Notebook: antibody candidates against an AP2/ERF domain

The target was an AP2/ERF domain-containing protein, and the sequence used may be only one domain of it. AP2/ERF domains are best known as DNA-binding modules of plant transcription factors. Structures and outcomes alike were computed by a predictive model, and no experiment has confirmed any of them.

Target sequence: MKSRKNLTRFTYETTAFQGWRLSLSRSGTTFTKYFSDKKYGSERKALKAAEAALKELKELVENSRKVNGKLSKTTTNKAKKLLKDV

The site posed a mixed chemical problem. Its strands offered small polar threonines (T8, T30, T32) beside aromatic F10 and Y34 and the positive charge of R21. A loop from Y12 to Q18 added Y12, E13 and F17, and lysines K38 and K39 lay at one edge. A binder had to cover greasy rings, satisfy polar groups and answer positive charge in one surface.

The binder was an antibody Fv, numbered sequentially along each chain.

Starting design, heavy then light chain: VH: EVQLVQSGGDLVQPGGSLRLSCAVSGFTLSKYAMTWVRQAPGRGLEWVSLILAKGRTNYADSVKGRFTISRDNSKNTLYLQMNSLRVEDTAVYYCARFVLNEETGIFEQYWGQGTLVTVSS VL: DIQMTQSPSALSASVGDRVTITCQASQDTHSMRNWYQQKPGKAPKLLIYDLGNLATGVPSRFSGGGSGTDFTFTISSLQPEDIATYYCHQIEEYTTTFGQGTKVELK

The two are predicted to dock like this:
């Protein structure tokens, strides 16, 4: 399946990984998370998990109040926790 | 526990040959890509070669045609055969495994202790 | 081969300063992009993997970001123990590449 905005098909043998990479950058902060085909059961299931996480991450960071044009520590920590929990 | 134990470093003359070894434990060598990285004294890190789990190899241009990466899966040992050695090949050589953990998504890396190769008249 | 150009090659800064190091790849290949710290006589230590993820035990003053061919590494408030050489690194499908390094010294 093809890569799409913020979701890269990531199958590099150099890292022994097959799955999807979520990547979202806002105000100099970059969030990334890997969703393996093995953990989620298939390429399609890993993609659905990544899409759901991306949607929640966007809602969190786009609806947040900025501090000096940057994400707050609270928002950043919530985003990191969101990605850790999936 | 993952361990990478290196050996084979020596002082050799230009034009000579040397084989480096990296004995691994805590994982099955053939299931992962393995990498050689070197660092000349006072210089930066330089990728040298890799071998993929399926056996495909690749080399930096600076060593292509002179160095050969290989492995013996029955001994869980990675090798770097270095031929036609030059003074600029003088470096500490590291073996390494780079893995993106499929359960955690955390990037894991393991390095051997390094071994010094000196090419000098 | 992909070239990795790190800037600056060296810098001097005071304790508490914000330090920024940049790395430019010769092509945008959607690689995995990492940052290492190395002190003399020691193996490299991973600080950041894939642009913005802190490795285990790495202080929050370290951060990274970027897109396309350009990525950055920042120390928000330099500490004495941060004196080291820093390397950008990328992992491709069939190769890996390091930047030439940036030596960070106290002013």
């Amino acid at each position: 399946m093809k890569s799409r905005k913020n979701l890269t098909r990531f199958t590099y043998e150099t890292t022994a990984f097959q799955g999807w990479r979520l990547s979202l950058s806002r105000s100099g902060t970059t969030f990334t998370k890997y969703f393996s085909d093995k953990k989620y059961g298939s390429e399609r299931k890993a993609l659905k998990a990544a899409e759901a996480a991306l949607k929640e991450l966007k809602e969190l960071v786009e609806n947040s109040r900025k501090v000096n044009g940057k994400l707050s520590k609270t928002t950043t920590n919530k985003a990191k926790k969101l990605l850790k929990d999936v | 526990e993952v361990q990478l134990v290196q050996s084979g470093g020596d002082l050799v003359q230009p034009g000579g040959s040397l084989r480096l070894s990296c004995a691994v434990s805590g994982f099955t060598l053939s299931k992962y890509a393995m990498t050689w990285v070197r660092q000349a004294p006072g210089r930066g890190l330089e990728w040298v070669s890799l071998i993929l789990a399926k056996g495909r190899t690749n080399y930096a241009d600076s060593v292509k045609g002179r160095f050969t990466i290989s492995r013996d899966n029955s001994k869980n040992t990675l090798y770097l055969q270095m031929n036609s050695l030059r003074v600029e090949d003088t470096a500490v050589y590291y073996c390494a495994r780079f893995v993106l953990n499929e359960e955690t998504g955390i990037f894991e890396q393991y390095w051997g202790q390094g071994t010094l190769v000196t090419v000098s008249s | 081969d992909i070239q990795m150009t790190q800037s600056p090659s060296a810098l001097s800064a005071s304790v508490g300063d914000r330090v920024t190091i940049t790395c430019q790849a010769s092509q945008d290949t959607h690689s995995m992009r990492n940052w290492y710290q190395q002190k003399p006589g020691k193996a490299p230590k991973l600080l950041i993997y894939d642009l913005g993820n802190l490795a285990t035990g790495v202080p929050s003053r370290f951060s990274g970001g970027g897109s396309g061919t350009d990525f950055t590494f920042t120390i928000s408030s330099l500490q004495p123990e941060d004196i080291a050489t820093y390397y950008c690194h990328q992992i491709e499908e069939y190769t890996t590449t390091f930047g030439q390094g940036t030596k960070v010294e106290l002013k």

In the starting model, the heavy chain covered the loop and the lysine edge, while the light chain lay along the strands, with light-chain D50 salt-bridged to target R21. This design was the first incumbent.

1. The first candidate carried the light-chain substitution E93K, in CDR-L3. The original glutamate rested against target Y12. Predicted interface of E93K against the target: likely better than that of the incumbent, which it replaced. The lysine still lay against Y12, so the listed contacts do not explain the gain. The reversal from negative to positive charge is a possible cause.

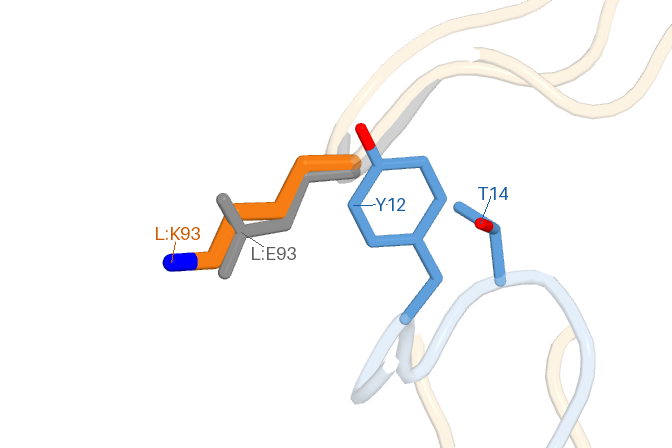
Light-chain E93K with target Y12 and T14; the old side chain is gray, the new one orange and the target's residues blue. Each close-up shows one of several predicted models, with close polar atoms joined by dashes; the description keeps to bonds found in a majority of the models.

2. Next came heavy-chain A33I/L52F. A33, in CDR-H1, sat against target T14, and L52, in CDR-H2, covered E13 and T14. Seemingly, the A33I/L52F variant's predicted affinity was far lower than the incumbent's, so the incumbent stayed. I33 moved its contact to T15 and A16, F52 kept E13 and T14, and heavy-chain Y32 lost A16. Two larger side chains may have crowded this part of the loop, though the pair cannot be separated.

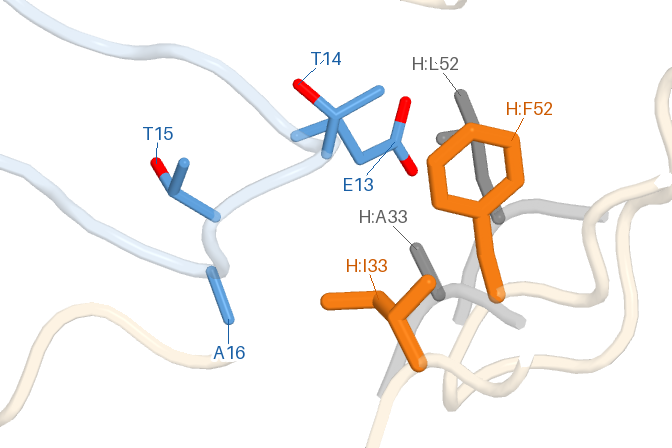
Heavy-chain A33I/L52F with target E13, T14, T15 and A16.

3. Light-chain K93Q returned to the position beside target Y12, where the incumbent's lysine rested. Given K93Q, the binder was predicted to bind the target worse, and the lysine was retained. Glutamine still touched Y12, but the backbone hydrogen bond from light-chain T29 to Y12 disappeared. Loss of the positive charge may have contributed, since glutamine is polar but neutral.

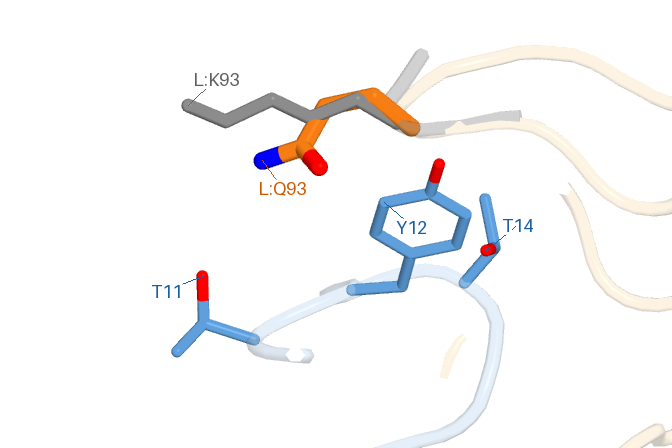
Light-chain K93Q with target T11, Y12 and T14.

4. Light-chain M32Y/L51S changed two positions facing the strands. M32, in CDR-L1, lay against target Y34, and L51, in CDR-L2, covered T30. Variant M32Y/L51S behaved as a severely compromised binder in the prediction, and the incumbent stood. Y32 reached F10, Y12, T15 and Y34 and hydrogen-bonded to T15, but S51 touched nothing steadily. On the heavy chain, L100 lost F10 and E102 lost its backbone bond to S36. The small polar serine may have left T30 uncovered, but the tyrosine's share is unknown.

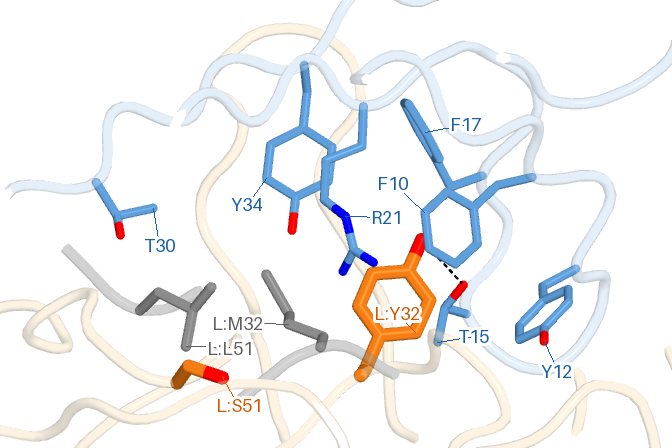
Light-chain M32Y/L51S with target F10, Y12, T15, F17, R21, T30 and Y34.

5. Heavy-chain F98L altered a CDR-H3 residue that only grazed target T14 and T15. F98L on the target: probable impairment, and a large one, by prediction. The incumbent was kept. L98 had no lasting contact, and Y32 came away from A16. New contacts from heavy-chain E102 and E103 to K38, including a salt bridge from E102, did not compensate. Losing the aromatic ring may have disturbed the loop's support.

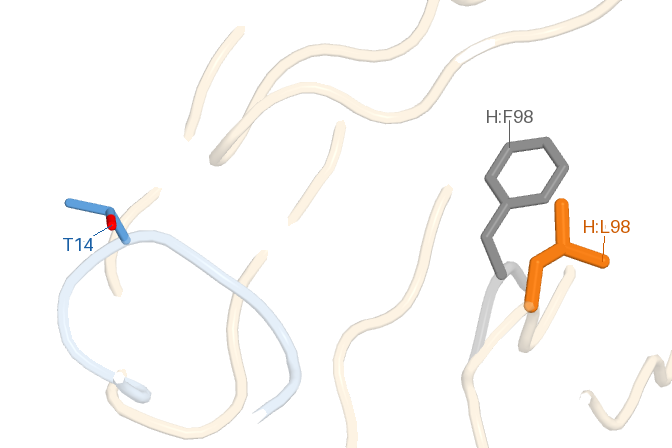
Heavy-chain F98L with target T14.

6. Heavy-chain L100I was combined with light-chain H30N. L100, in CDR-H3, covered target F10, F17 and Y34 and shared a backbone hydrogen bond with T15; H30, in CDR-L1, used its backbone to bond R21. With the incumbent as the baseline, L100I/H30N was predicted to raise affinity for the target, and it became the new incumbent. I100 kept every contact and added packing on T15. N30 settled against T8, and its backbone bonded Y12 instead of R21. The branched isoleucine may fit the greasy pocket well, but the pair leaves credit undivided.

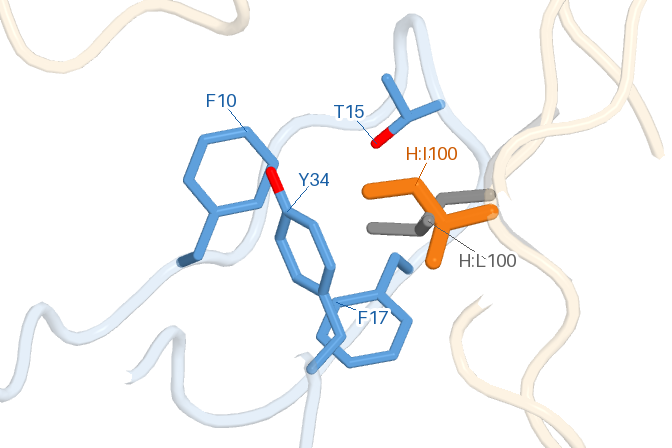
Heavy-chain L100I with target F10, T15, F17 and Y34.

7. Heavy-chain F98Y/I100V followed. F98 still brushed target T14 and T15, while I100 filled the space among F10, T15, F17 and Y34. Predicted interface of F98Y/I100V against the target: likely far worse than that of the incumbent, which remained. The model settled on no reliable placement for this candidate, so its contacts could not be read and neither substitution could be blamed.

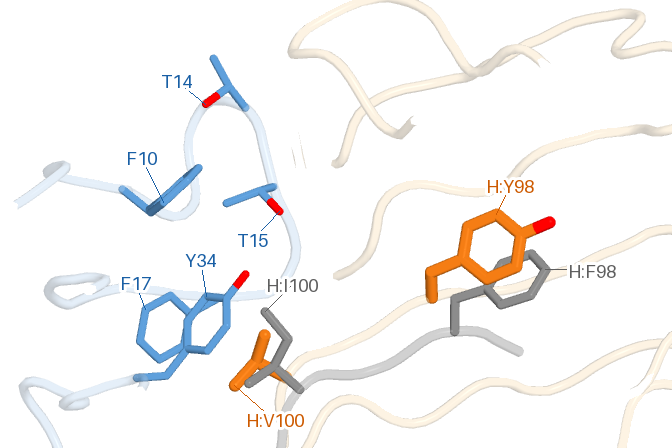
Heavy-chain F98Y/I100V with target F10, T14, T15, F17 and Y34.

8. Light-chain N30T exchanged one small polar residue for another. N30 lay on target T8 and bonded Y12 through its backbone. Seemingly, the N30T variant's predicted affinity was about the same as the incumbent's, and the incumbent was not replaced. T30 kept T8, reached Y12 with a side-chain hydrogen bond and bonded R21 through its backbone. Both side chains are compact and polar, which may be why either was tolerated.

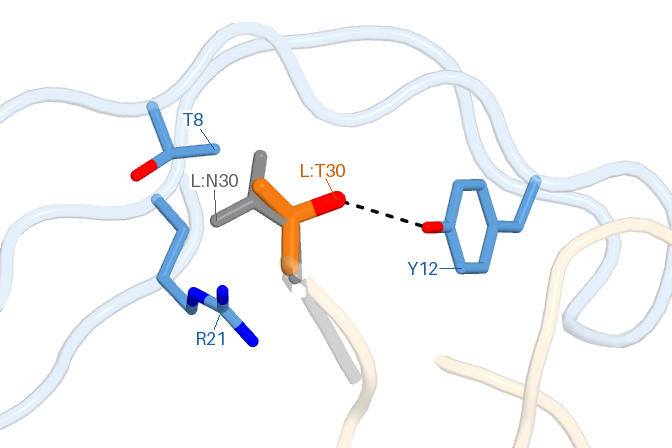
Light-chain N30T with target T8, Y12 and R21.

9. Heavy-chain V99L was paired with light-chain S31N. V99 skimmed target T15 and A16; S31 bonded R21 through its backbone. Given V99L/S31N, the binder was predicted to bind far worse, and the incumbent held. L99 only skimmed A16, N31 hardly met R21, and heavy-chain Y32, A33 and L52 lost their contacts with A16, T14 and E13 respectively. Heavy-chain E102 turned to Y12 and F17 instead. The added bulk may have shifted the heavy chain, but which change did so is unresolved.

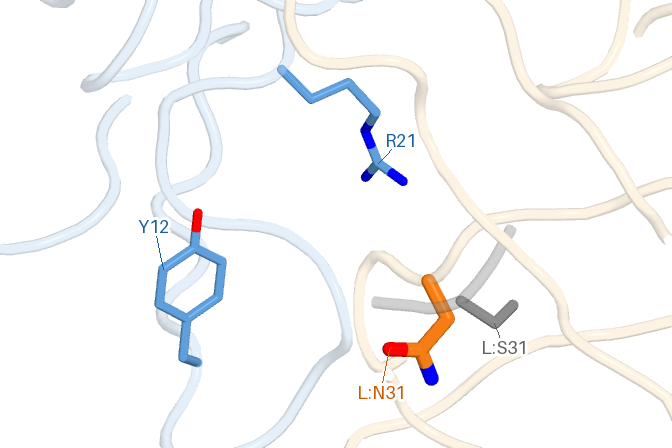
Light-chain S31N with target Y12 and R21.

10. Heavy-chain A33H was joined to light-chain S31W. A33 sat against target T14, and S31's backbone bonded R21. Variant A33H/S31W behaved as a compromised binder in the prediction, so the incumbent was retained. H33 hydrogen-bonded to the backbone of T15 and A16, and W31 covered F10 and T15 and bonded Y34 while keeping R21. Yet Y32 lost A16 and L52 lost both E13 and T14. The larger side chains may have gained contacts at the cost of the neighboring ones.

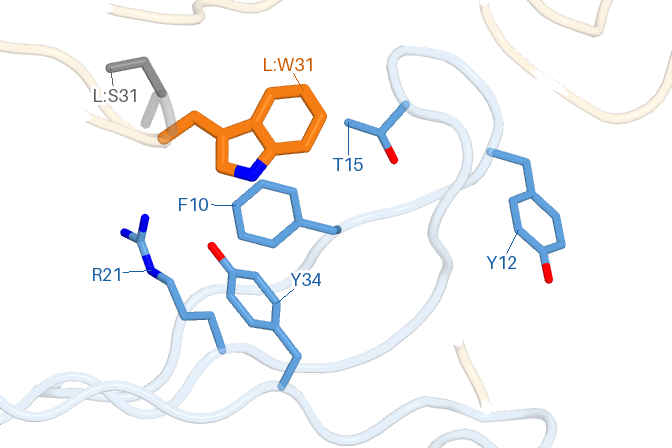
Light-chain S31W with target F10, Y12, T15, R21 and Y34.

11. Light-chain I91L tested CDR-L3, where I91 rested on target T15. I91L on the target: probable wash, by prediction, with the incumbent left in place. L91 rested on T15 just as before. The two side chains are similar in size and equally greasy, which likely explains the tie.

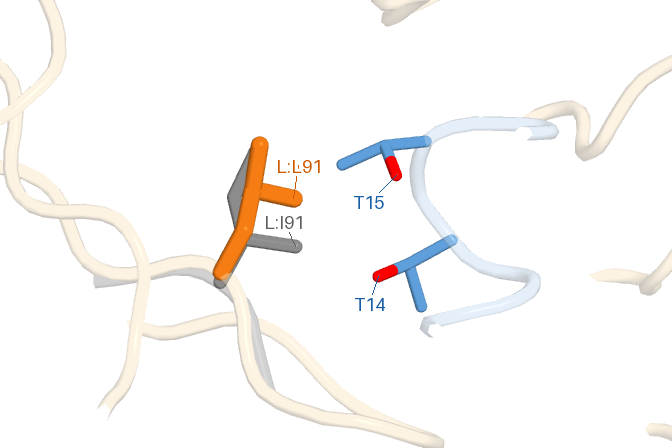
Light-chain I91L with target T14 and T15.

12. Heavy-chain Y32I removed the tyrosine that covered target A16 from CDR-H1. With the incumbent as the baseline, Y32I was predicted to lower affinity for the target, and it was set aside. I32 made no durable contact. The smaller isoleucine probably could not cover A16 as the broad aromatic ring had.

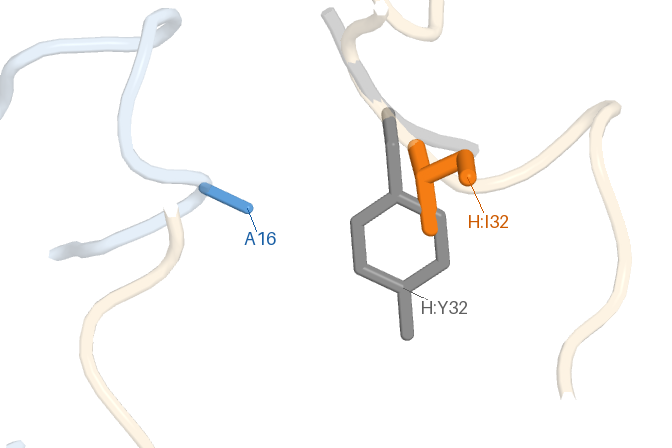
Heavy-chain Y32I with target A16.

13. Heavy-chain F98H was combined with light-chain E92G. F98 grazed target T14 and T15, and E92's backbone bonded T14. Predicted interface of F98H/E92G against the target: likely far worse than that of the incumbent, which stayed. Neither new residue held a steady contact, and light-chain I91 left T15. Histidine's greater polarity may suit position 98 poorly, but the contribution of glycine was not isolated.

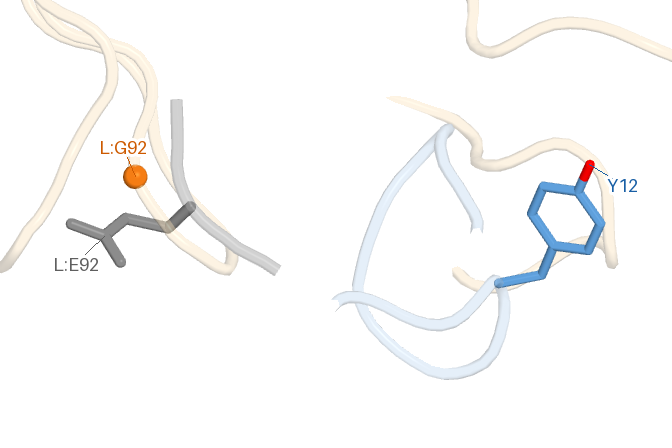
Light-chain E92G with target Y12.

14. Light-chain D50Y replaced the aspartate that salt-bridged target R21, hydrogen-bonded to T32 and Y34 and lay against both. Seemingly, the D50Y variant's predicted affinity was far lower than the incumbent's, and the aspartate was kept. No dependable placement emerged, so new contacts could not be assigned. Tyrosine is neutral and cannot replace the charge pairing with R21, a likely part of the loss.

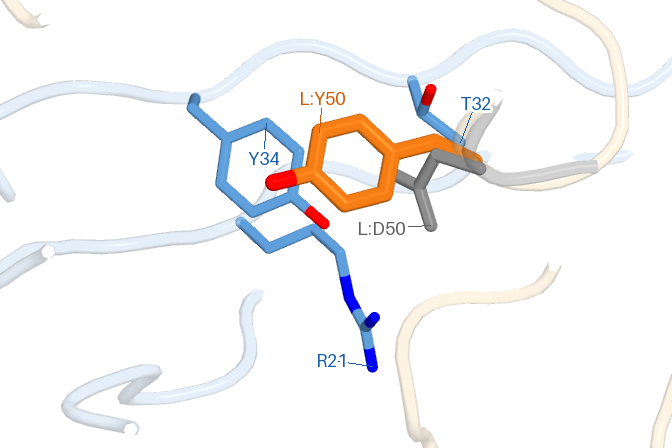
Light-chain D50Y, laid onto the earlier design's pose, with target R21, T32 and Y34.

15. Heavy-chain F98Y was tried alone, at the residue grazing target T14 and T15. Given F98Y, the binder was predicted to bind far worse, and the incumbent remained. The whole pose shifted: Y98 brushed A16, while Y32, A33 and L52 lost A16, T14 and E13. E102 bonded Y12, as in candidates 9 and 10. The added polar hydroxyl may be unwelcome there.

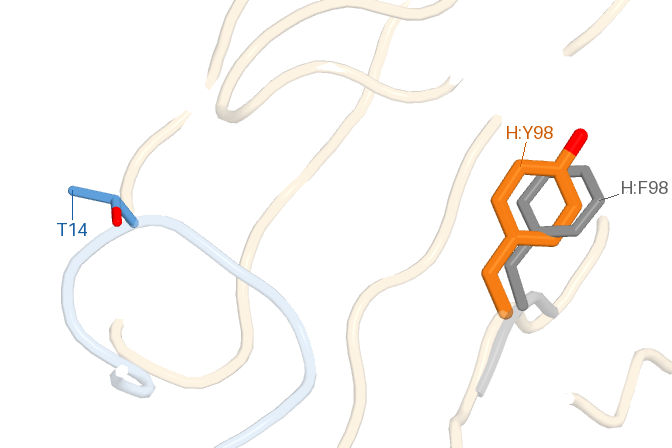
Heavy-chain F98Y with target T14.

16. Light-chain L51F enlarged the CDR-L2 residue covering target T30. Variant L51F behaved as an improved binder in the prediction and became the incumbent. F51 still covered T30. Backbone hydrogen bonds appeared from light-chain G52 to K80 and from G66 to G28 and T30, while S31's bond to R21 and D50's side-chain bond to T32 were lost. The larger greasy ring may cover T30 more fully.

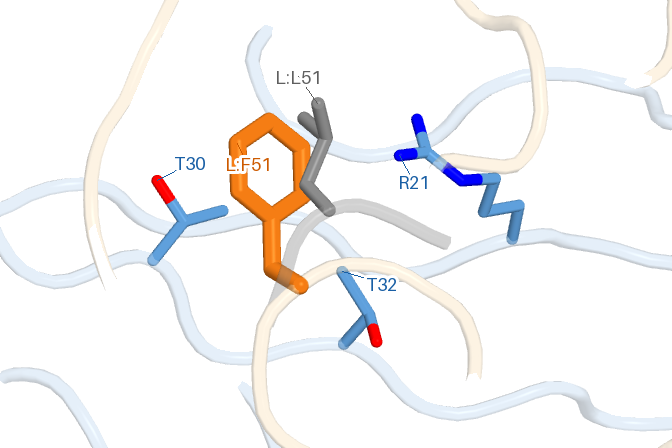
Light-chain L51F with target R21, T30 and T32.

The overall best was this last incumbent, carrying heavy-chain L100I and light-chain H30N, L51F and E93K. It was predicted to be far better than the starting design.

Final design, heavy then light chain: VH: EVQLVQSGGDLVQPGGSLRLSCAVSGFTLSKYAMTWVRQAPGRGLEWVSLILAKGRTNYADSVKGRFTISRDNSKNTLYLQMNSLRVEDTAVYYCARFVINEETGIFEQYWGQGTLVTVSS VL: DIQMTQSPSALSASVGDRVTITCQASQDTNSMRNWYQQKPGKAPKLLIYDFGNLATGVPSRFSGGGSGTDFTFTISSLQPEDIATYYCHQIEKYTTTFGQGTKVELK

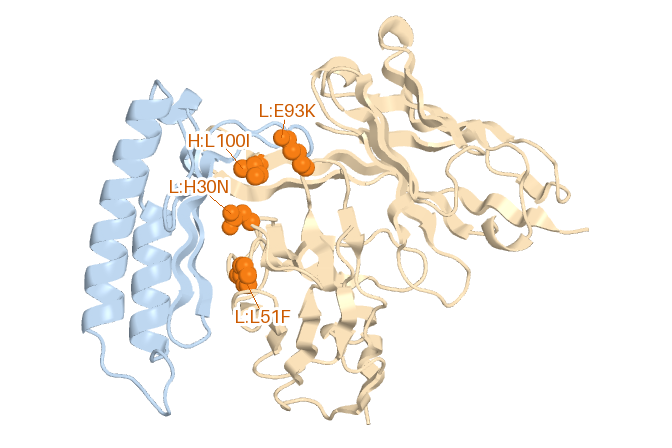
The whole final complex, with the target pale blue, the binder pale orange and the side chains that differ from the start as orange spheres.

What this target wants from a binder, as far as the predictions favor: on the heavy chain, aromatic Y32 over target A16, and phenylalanine at 98, where leucine and tyrosine each failed alone. Small A33 and L52 belong to the favored arrangement, though their replacements were tested only in pairs. A branched greasy residue at 100 suits the pocket of F10, T15, F17 and Y34, with isoleucine's advantage over leucine still tied to H30N.

On the light chain, the predictions favor D50 for target R21, a large greasy side chain at 51 over T30, and lysine at 93 beside Y12. Position 30 accepts asparagine or threonine near T8, and position 91 accepts isoleucine or leucine against T15. What to avoid is losing the charge at D50, adding polarity at heavy-chain 98, or buying new contacts by giving up those of Y32 and L52 on the target's loop. Candidates 9, 10 and 15 all lost ground that way, even as E102 gained Y12.